# Antibody replacements against the intimin Big-1 domain

Target, the Big-1 domain of intimin from Escherichia coli O127:H6: ITEIKADKTTAVANGQDAITYTVKVMKGDKPVSNQEVTFTTTLGKLSNSTEKTDTNGYAKVTLTSTTPGKSLVSARVSDVAVDVKAPEVEFF

Starting antibody Fv, numbered sequentially along each chain: VH: EVQLVQSGAEVKKPGSSVKVSCKASGGSFSKHPISWVRQAPGQGLEWMGGIIPFFEIINYAQKFQGRVTITADESTSTAYMELSSLRSEDTAVYYCARLVTTSDGKPYYSWGQGTLVTVSS VL: NFMLTQPHSVSESPGKTVTISCTRSSGSISNYFVYWYQQRPGSAPTTVIYRDDERPSGVPDRFSGSIDSSSNSASLTISGLKTEDEADYYCQSDTGSPYTYVFGGGTKLTVL

A model of the two together, with the target as the first chain:
């Protein structure tokens, strides 16, 4: 994983206001398509625990929460046992 | 069980290069990170760089950028670290460390035995 | 770019608890995984904590890791100290670039 981003750092804890996480998977300078990426979170509900990268090497999930608090999302390529942390976010 | 076996100790003159090998056994090689770490006598650990062979990801610490070259040979499950333009300050034990998966599926780093490189005139 | 600061040395009696801190100089420590290593004299390091608070197989449960966002630090806590715990301890964290790392300066633990 060469990149992990969140589209915003705060959201409303109403179970509907979603934060979108995007990862990019590269081999050298070329994107890796169809690569399974595993996501985990400390707070809230992910739209899916795994997603496959598209032809540009991107995989995306959304996070919502009904509980206020800070959330840490981590991602890994499913074949690689090393996680990368996303930016910390907070639900109000 | 994953084991990392490093090449033997070397004595080098200033201005030369050294290439240390790290052979992995007992597990998958190409998709796991391998780090190179050094320790000068009486000093702490210093991360030099790392490689994930399959993804062709190679990263170096800024301090060593331009002097260190890390490579891997997947057919022999061996990683290499070459440090050029050696100085007396490069005298250290050089370790490789590899991410391994335990029997319960949790990763941790396994360390090689270390390779002493002495740089003296 | 950033530093991980550890106390140079700590000491405590057998059976007691010690905590070793690791403070990150820039960037929020909670955004990065922290690893802890033990090194006995003349030996290669071994991993005692990975991913902030997880123990590898074979590491006693008296070793624990934690993160404190308010002080921007990680901690290694060793309870029920034994004389065999006397060693150097290093924290490690990533730089913000994936798969790149920095070590702390190390802490010598003396068990008296």
């Amino acid at each position: 994983i060469t990149e992990i981003k969140a589209d915003k750092t705060t959201a409303v804890a109403n179970g509907q206001d979603a934060i979108t996480y995007t990862v990019k998977v590269m081999k050298g300078d070329k994107p890796v398509s169809n690569q399974e990426v595993t996501f985990t979170t400390t707070l809230g509900k992910l739209s899916n625990s795994t997603e496959k990268t598209d032809t540009n090497g991107y995989a995306k999930v959304t996070l919502t929460s009904t509980t206020p608090g800070k959330s840490l999302v981590s991602a890994r390529v499913s074949d690689v046992a090393v996680d990368v942390k996303a930016p910390e976010v907070e639900f109000f | 069980e994953v084991q990392l076996v490093q090449s033997g100790a070397e004595v080098k003159k200033p201005g030369s290069s050294v290439k240390v090998s790290c052979k992995a056994s007992g597990g998958s090689f190409s998709k796991h990170p391998i780090s190179w770490v050094r320790q000068a006598p009486g000093q702490g650990l210093e991360w030099m760089g790392g490689i994930i062979p399959f993804f062709e990801i190679i990263n170096y610490a800024q301090k060593f950028q331009g002097r260190v070259t890390i490579t891997a040979d997947e057919s022999t499950s061996t990683a290499y670290m070459e440090l050029s333009s050696l100085r007396s300050e490069d005298t250290a034990v050089y370790y490789c460390a590899r991410l391994v998966t335990t029997s319960d599926g949790k990763p941790y780093y396994s360390w090689g035995q270390g390779t002493l490189v002495t740089v003296s005139s | 770019n950033f530093m991980l600061t550890q106390p140079h040395s700590v000491s405590e009696s057998p059976g007691k608890t010690v905590t070793i801190s690791c403070t990150r100089s820039s960037g929020s420590i909670s955004n990065y995984f922290v690893y802890w290593y033990q090194q006995r004299p003349g030996s290669a390091p071994t991993t005692v904590i990975y991913r902030d608070d997880e123990r590898p197989s074979g590491v006693p449960d008296r070793f624990s890791g934690s993160i404190d966002s308010s002080s921007n630090s990680a901690s290694l806590t060793i309870s029920g100290l034994k004389t065999e715990d006397e060693a150097d301890y290093y924290c490690q964290s990533d730089t913000g670039s994936p798969y790149t790392y920095v070590f702390g300066g190390g802490t010598k633990l003396t068990v008296l």

None of these antibodies has been made or assayed; all structures and binding outcomes are computed.

## CDR-H2, CDR-L1 and CDR-H3

The first variant combines heavy-chain F55W with light-chain Y32Q and scores about level with the starting design, which remains the baseline. In CDR-H2, tryptophan keeps phenylalanine's contacts with target Val25 and Val77, trading Val80 for Val32 and Gln35. Hydrogen bonds from heavy-chain position 55 to target Gly28 and from light-chain position 32 to target Lys85 survive, presumably because both use the antibody's backbone.

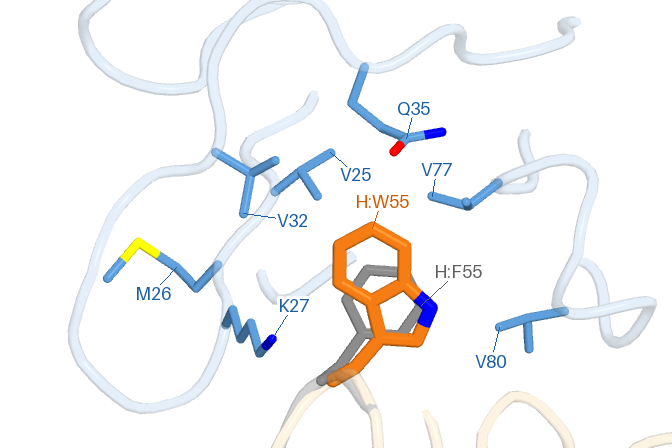
Heavy-chain F55W, with the old side chain gray, the new one orange, and target residues including Val25, Val32 and Val77 blue. The close-ups each come from a single predicted structure, whose polar contacts are dashed; only those that persist from model to model count as bonds in the text.

With heavy-chain E56Q and L99M, predicted binding is essentially unchanged, and neither is kept. Glutamine still lies against target Lys27 and also reaches Gly28, hinting that glutamate's charge matters little. In CDR-H3, methionine covers the same nonpolar target residues as leucine, Ala81 and Val82.

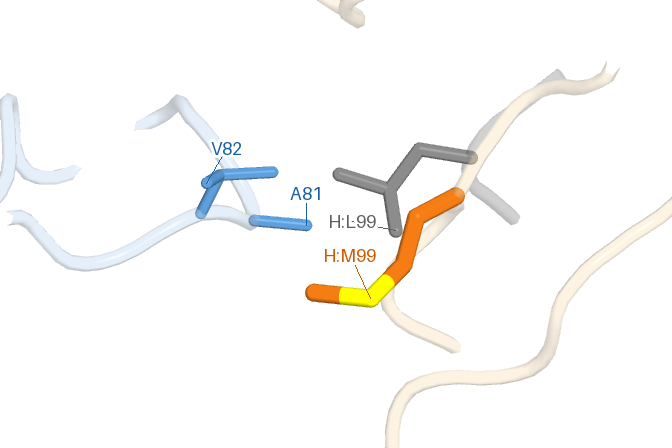
Heavy-chain L99M beside target Ala81 and Val82.

Light-chain Y32D is computed to be neutral, so the baseline stands. Aspartate, like tyrosine and glutamine, bonds to target Lys85 through its backbone. The new negative charge forms no salt bridge with that lysine.

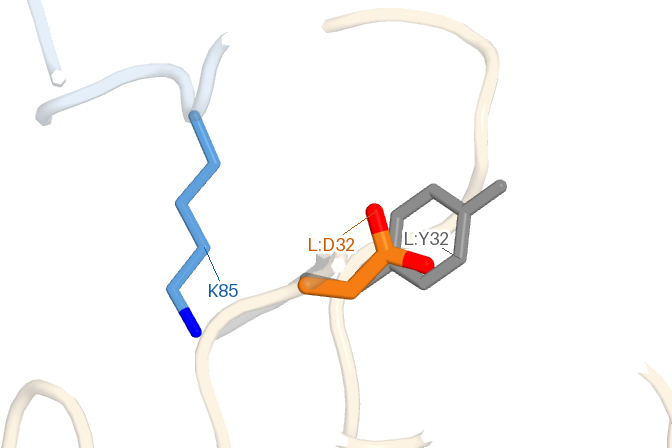
Light-chain Y32D beside target Lys85.

Heavy-chain T101F is expected to enhance affinity and enters the baseline. Threonine at this CDR-H3 position only grazes target Ala81, whereas phenylalanine rests against both Ala81 and Arg76. The larger hydrophobic side chain probably buries more surface, outweighing a lost contact between heavy-chain Leu99 and target Val82.

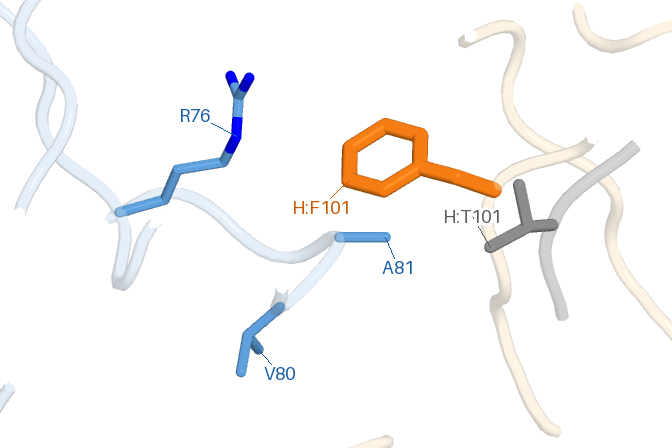
Heavy-chain T101F with target Arg76, Val80 and Ala81.

Heavy-chain F54Y leaves predicted binding about the same and is set aside. Phenylalanine in CDR-H2 merely brushes target Lys27, while tyrosine hydrogen-bonds to Gln35 and meets Val80. Losses elsewhere may offset this, including the bonds from light-chain Tyr50 to target Asp83 and the Ala81 backbone.

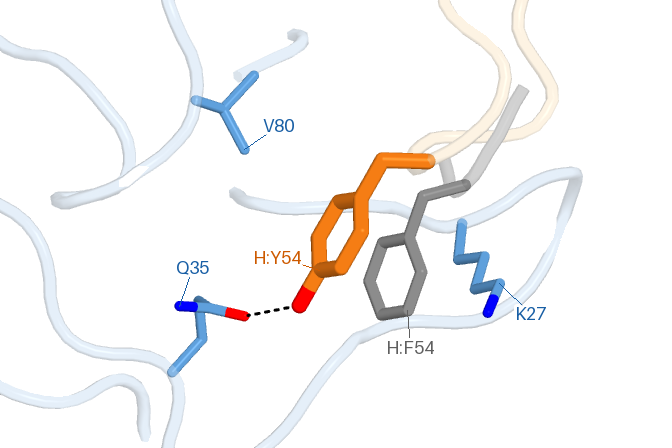
Heavy-chain F54Y with target Lys27, Gln35 and Val80.

The heavy-chain P107S variant scores below the baseline and is dropped. Neither residue touches the target consistently, yet heavy-chain Leu99 loses target Ala81 and light-chain Tyr50 loses its hydrogen bonds. Proline restricts the backbone, so an indirect effect on the shape of CDR-H3 is possible in this background.

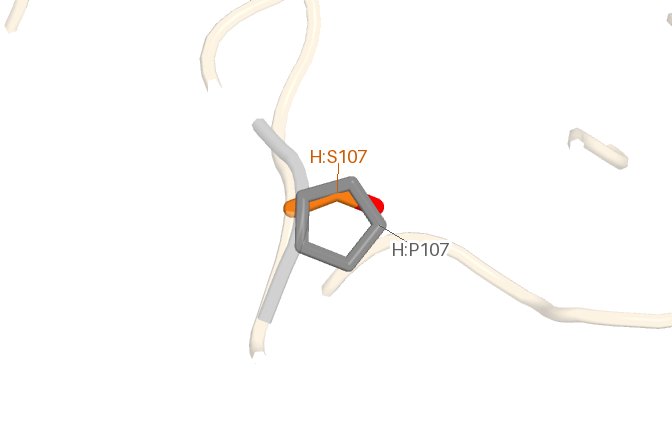
Heavy-chain P107S, with no target residue near enough to draw.

When heavy-chain F54Y is paired with heavy-chain L99K, predicted binding is improved, and both are carried forward. Lysine spans target Ala81 and Val82, where leucine in the baseline reaches only Ala81. It forms no salt bridge, so its long hydrocarbon stem may be the useful part. Tyrosine here just skims target Lys27, as phenylalanine does. The neutral result for F54Y alone points toward lysine or the combination, but L99K is not examined separately.

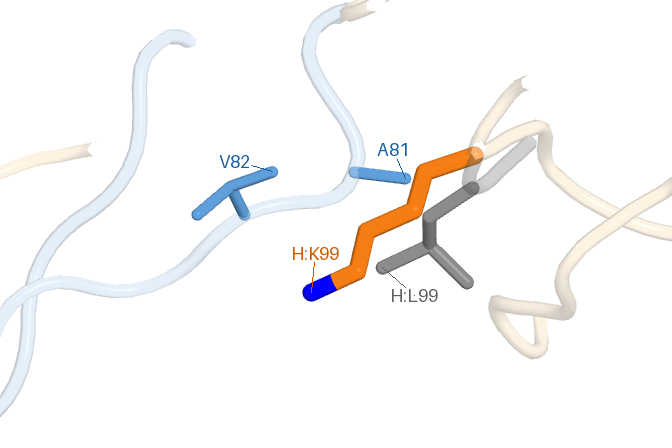
Heavy-chain L99K beside target Ala81 and Val82.

Combining heavy-chain I57L and F101T is computed to be unfavorable, and the baseline holds. Position 57 in CDR-H2 has no persistent target contact with either side chain. Phenylalanine now covers target Arg76, Asp79, Val80 and Ala81, of which threonine retains only Ala81. That shrinkage is the likelier cause, although this variant does not separate the replacements.

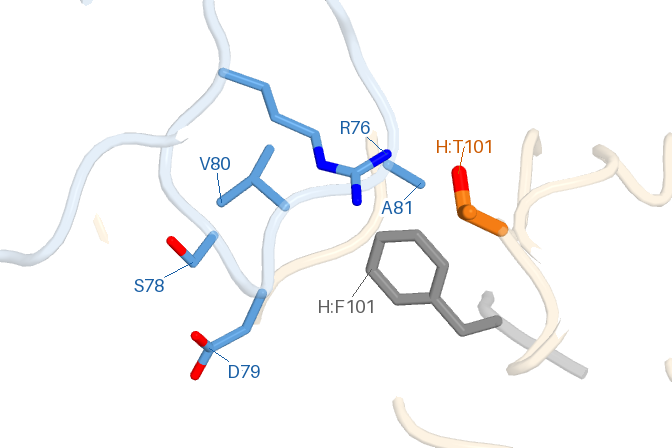
Heavy-chain F101T with target Arg76 and Ser78 through Ala81.

Heavy-chain K99E and P107D together give weaker predicted binding and are discarded. Glutamate gives up target Ala81 but stays against Val82 and bonds to its backbone. Aspartate forms a salt bridge with target Arg76, where proline only grazes Ala81. Meanwhile, heavy-chain Lys31 loses its salt bridge to target Asp79. Extra negative charge may suit this aspartate-bearing target loop poorly, despite the new polar contacts.

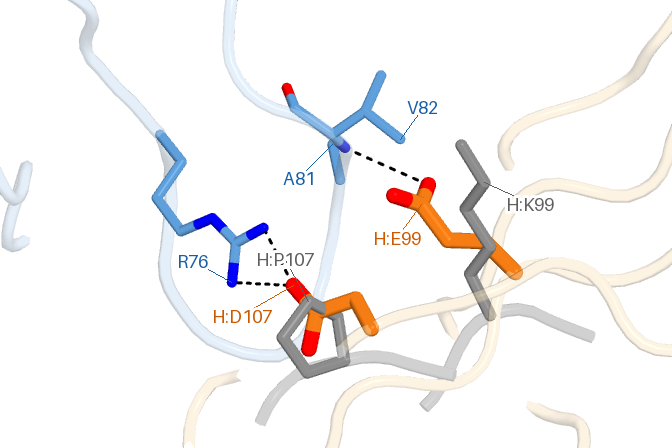
Heavy-chain K99E and P107D with target Arg76, Ala81 and Val82.

Heavy-chain F101L scores on a par with the baseline, which keeps phenylalanine. Leucine holds target Asp79 and Ala81 while releasing Arg76 and Val80, and the light chain adds contacts elsewhere. Hydrophobic bulk thus seems to matter more here than an aromatic ring.

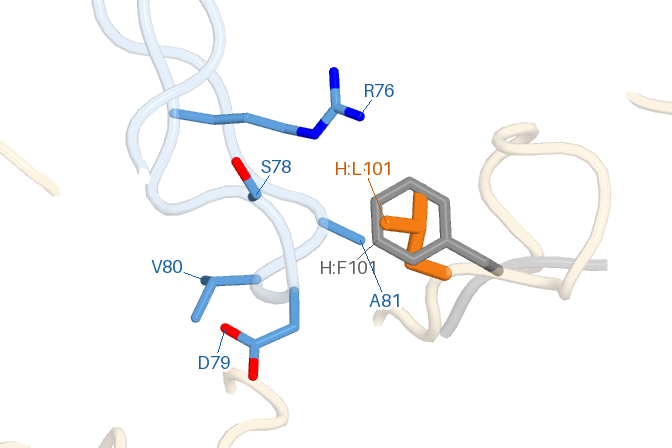
Heavy-chain F101L with target Arg76 and Ser78 through Ala81.

## Around the target's charged residues

Light-chain N31D is expected to reduce affinity and is not retained. Asparagine and aspartate at this CDR-L1 position both make only glancing contact with target Lys85, so local contacts do not explain the result. The salt bridge from heavy-chain Lys31 to target Asp79 disappears again, which may contribute.

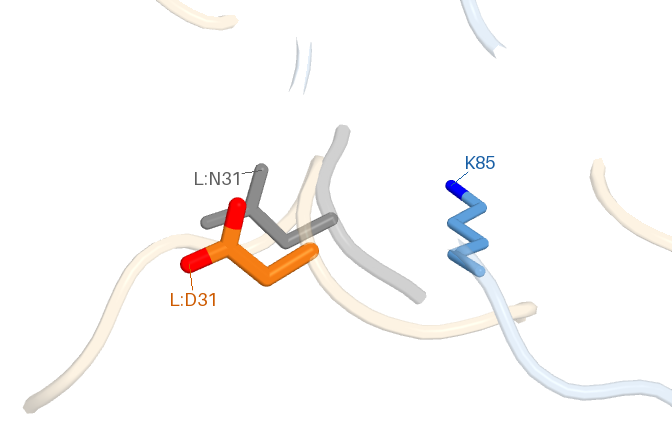
Light-chain N31D beside target Lys85.

For heavy-chain K31R with light-chain Y99K, predicted binding is about unchanged, and neither is adopted. Arginine in CDR-H1 preserves the salt bridge to target Asp79 and adds a hydrogen bond to Gln35. Lysine in CDR-L3 keeps target Val82 but loses tyrosine's contacts with Ile1 and Val84, including the bond to the Ile1 backbone. A gain and a loss may be cancelling.

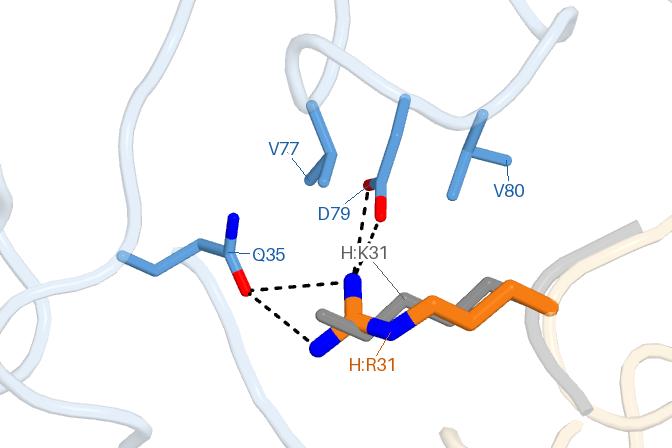
Heavy-chain K31R with target Gln35, Val77, Asp79 and Val80.

Light-chain S30K plus D52W is computed to make little difference, leaving the baseline in place. Lysine loses serine's backbone bond to target Lys85 and sits near the similarly charged Lys70. In CDR-L2, tryptophan exchanges aspartate's salt bridge with target Lys85 for hydrophobic contact with Leu72. That contact may compensate, along with a new backbone bond from light-chain Asn31 to target Lys85.

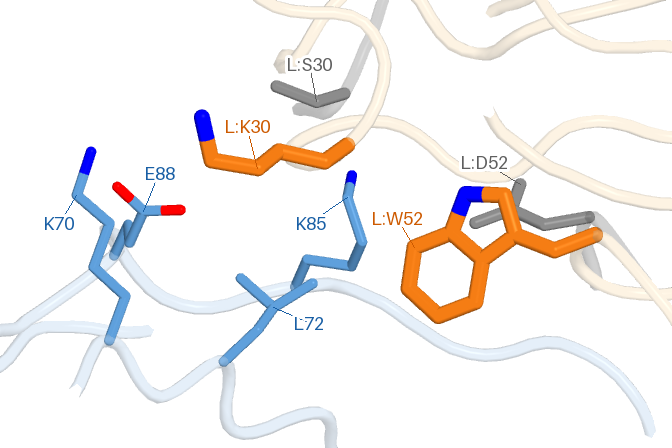
Light-chain S30K and D52W with target Lys70, Leu72, Lys85 and Glu88.

Heavy-chain Y54D scores far below the baseline and is rejected. Both side chains scarcely reach target Lys27, so direct contacts do not account for so large a drop. Neighboring contacts shift: heavy-chain Phe55 loses target Val32, and heavy-chain Phe101 loses target Asp79. A small charged residue may be costly near these valine-rich surfaces, where phenylalanine and tyrosine are both accommodated.

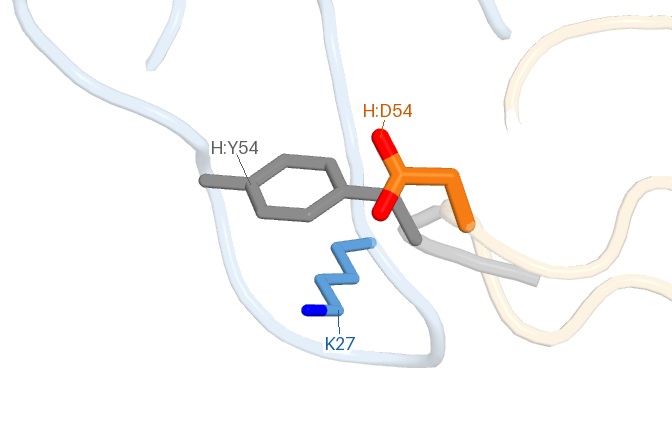
Heavy-chain Y54D beside target Lys27.

## The target loop around Ala81 and Val82

Predicted binding is stronger with heavy-chain P33L, which joins the baseline. Proline in CDR-H1 touches target Val80 and Val82, while leucine touches only Val82, so the contacts offer no clear explanation. Leucine might fit that valine more closely or give the backbone useful freedom.

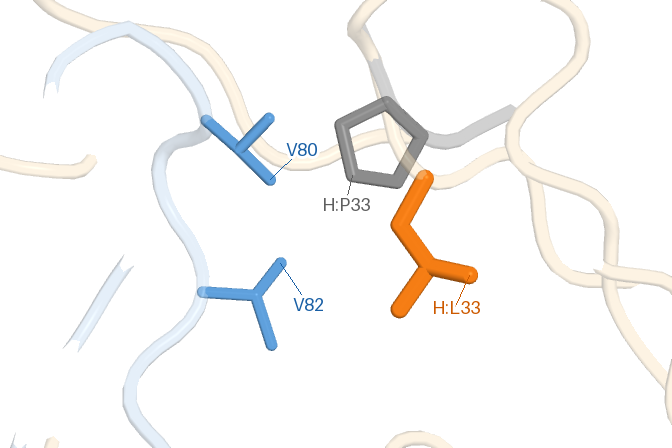
Heavy-chain P33L beside target Val80 and Val82.

With heavy-chain P107S and light-chain P98V, predicted binding is reduced, and both are dropped. Serine improves on proline's faint contact with target Ala81 and bonds to its backbone. Valine in CDR-L3 keeps target Val84 but loses Thr2. Light-chain Tyr99 also loses target Val84, and light-chain Ser30 its bond to target Glu88. Removing either proline could unsettle a loop, and neither can be singled out.

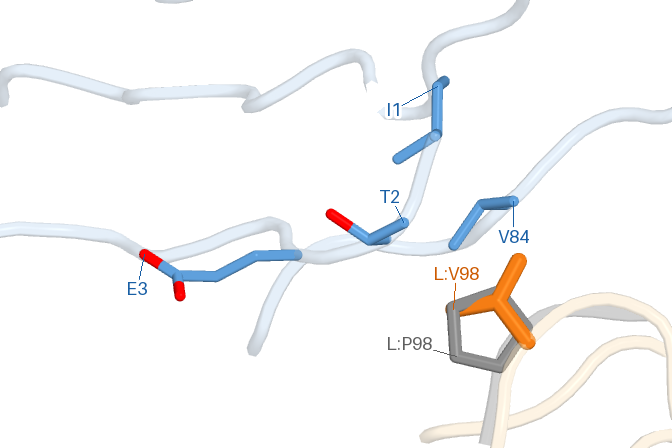
Light-chain P98V with target Ile1, Thr2, Glu3 and Val84.

A variant carrying heavy-chain L33P and P107S scores about level with the baseline and is not kept. The restored proline meets target Ala81 in place of leucine's Val82, and serine also settles against Ala81. Heavy-chain Lys31 trades its salt bridge with target Asp79 for contact with Val80 and a backbone bond to Ala81. The earlier single replacements would suggest a loss, so their effects appear to depend on context.

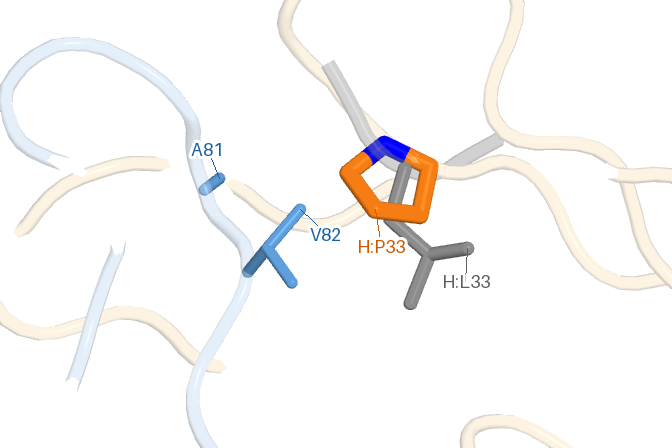
Heavy-chain L33P beside target Ala81 and Val82.

Heavy-chain F101T alone is computed to be strongly unfavorable, and phenylalanine stays. Its broad coverage of target Arg76, Asp79, Val80 and Ala81 dwindles to a marginal touch on Ala81, and light-chain Arg51 loses close packing with target Asp83. This isolates the replacement and supports the inference that the site needs hydrophobic bulk.

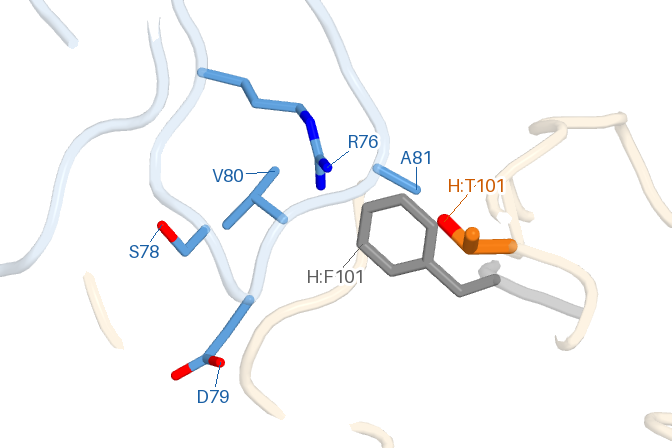
Heavy-chain F101T with target Arg76 and Ser78 through Ala81.

## The whole interface

The best design carries heavy-chain P33L, F54Y, L99K and T101F: VH: EVQLVQSGAEVKKPGSSVKVSCKASGGSFSKHLISWVRQAPGQGLEWMGGIIPYFEIINYAQKFQGRVTITADESTSTAYMELSSLRSEDTAVYYCARKVFTSDGKPYYSWGQGTLVTVSS VL: NFMLTQPHSVSESPGKTVTISCTRSSGSISNYFVYWYQQRPGSAPTTVIYRDDERPSGVPDRFSGSIDSSSNSASLTISGLKTEDEADYYCQSDTGSPYTYVFGGGTKLTVL

Its predicted binding is far stronger than that of the starting design, with moderate confidence in the modelled interface.

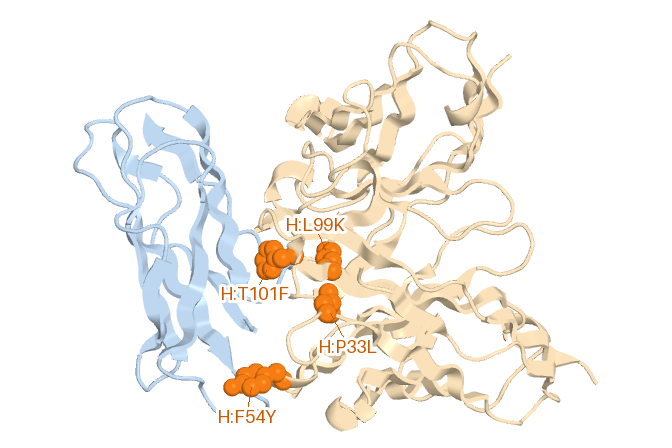
The final complex, with the target pale blue, the antibody pale orange, and side chains that differ from the start as orange spheres.

The predictions favor a binder that covers the target loop from Asp79 to Val82 with nonpolar surface. The clearest preference is a large hydrophobic residue at heavy-chain 101, either phenylalanine or leucine. Heavy-chain Leu33 against target Val82 is also favored, as is heavy-chain Lys99 across Ala81 and Val82 when paired with heavy-chain Tyr54.

Around this center, the favored models keep an aromatic residue at heavy-chain 55 against target Val25 and Val77, and lysine or arginine at heavy-chain 31 opposite target Asp79. Light-chain Pro98 and Tyr99 cover target Val84 and the start of the target chain. Light-chain Phe33, Arg51 and Asp52 engage target Asp83 and Lys85, although the first two are never varied and Asp52 appears replaceable. Light-chain position 32 bonds through its backbone and accepts quite different side chains.

The predictions disfavor threonine at heavy-chain 101 and aspartate at heavy-chain 54 most strongly. They also weigh against aspartate at light-chain 31, paired acidic residues at heavy-chain 99 and 107, and, less consistently, serine in place of heavy-chain Pro107. A new hydrogen bond or salt bridge is not by itself a sign of better predicted binding.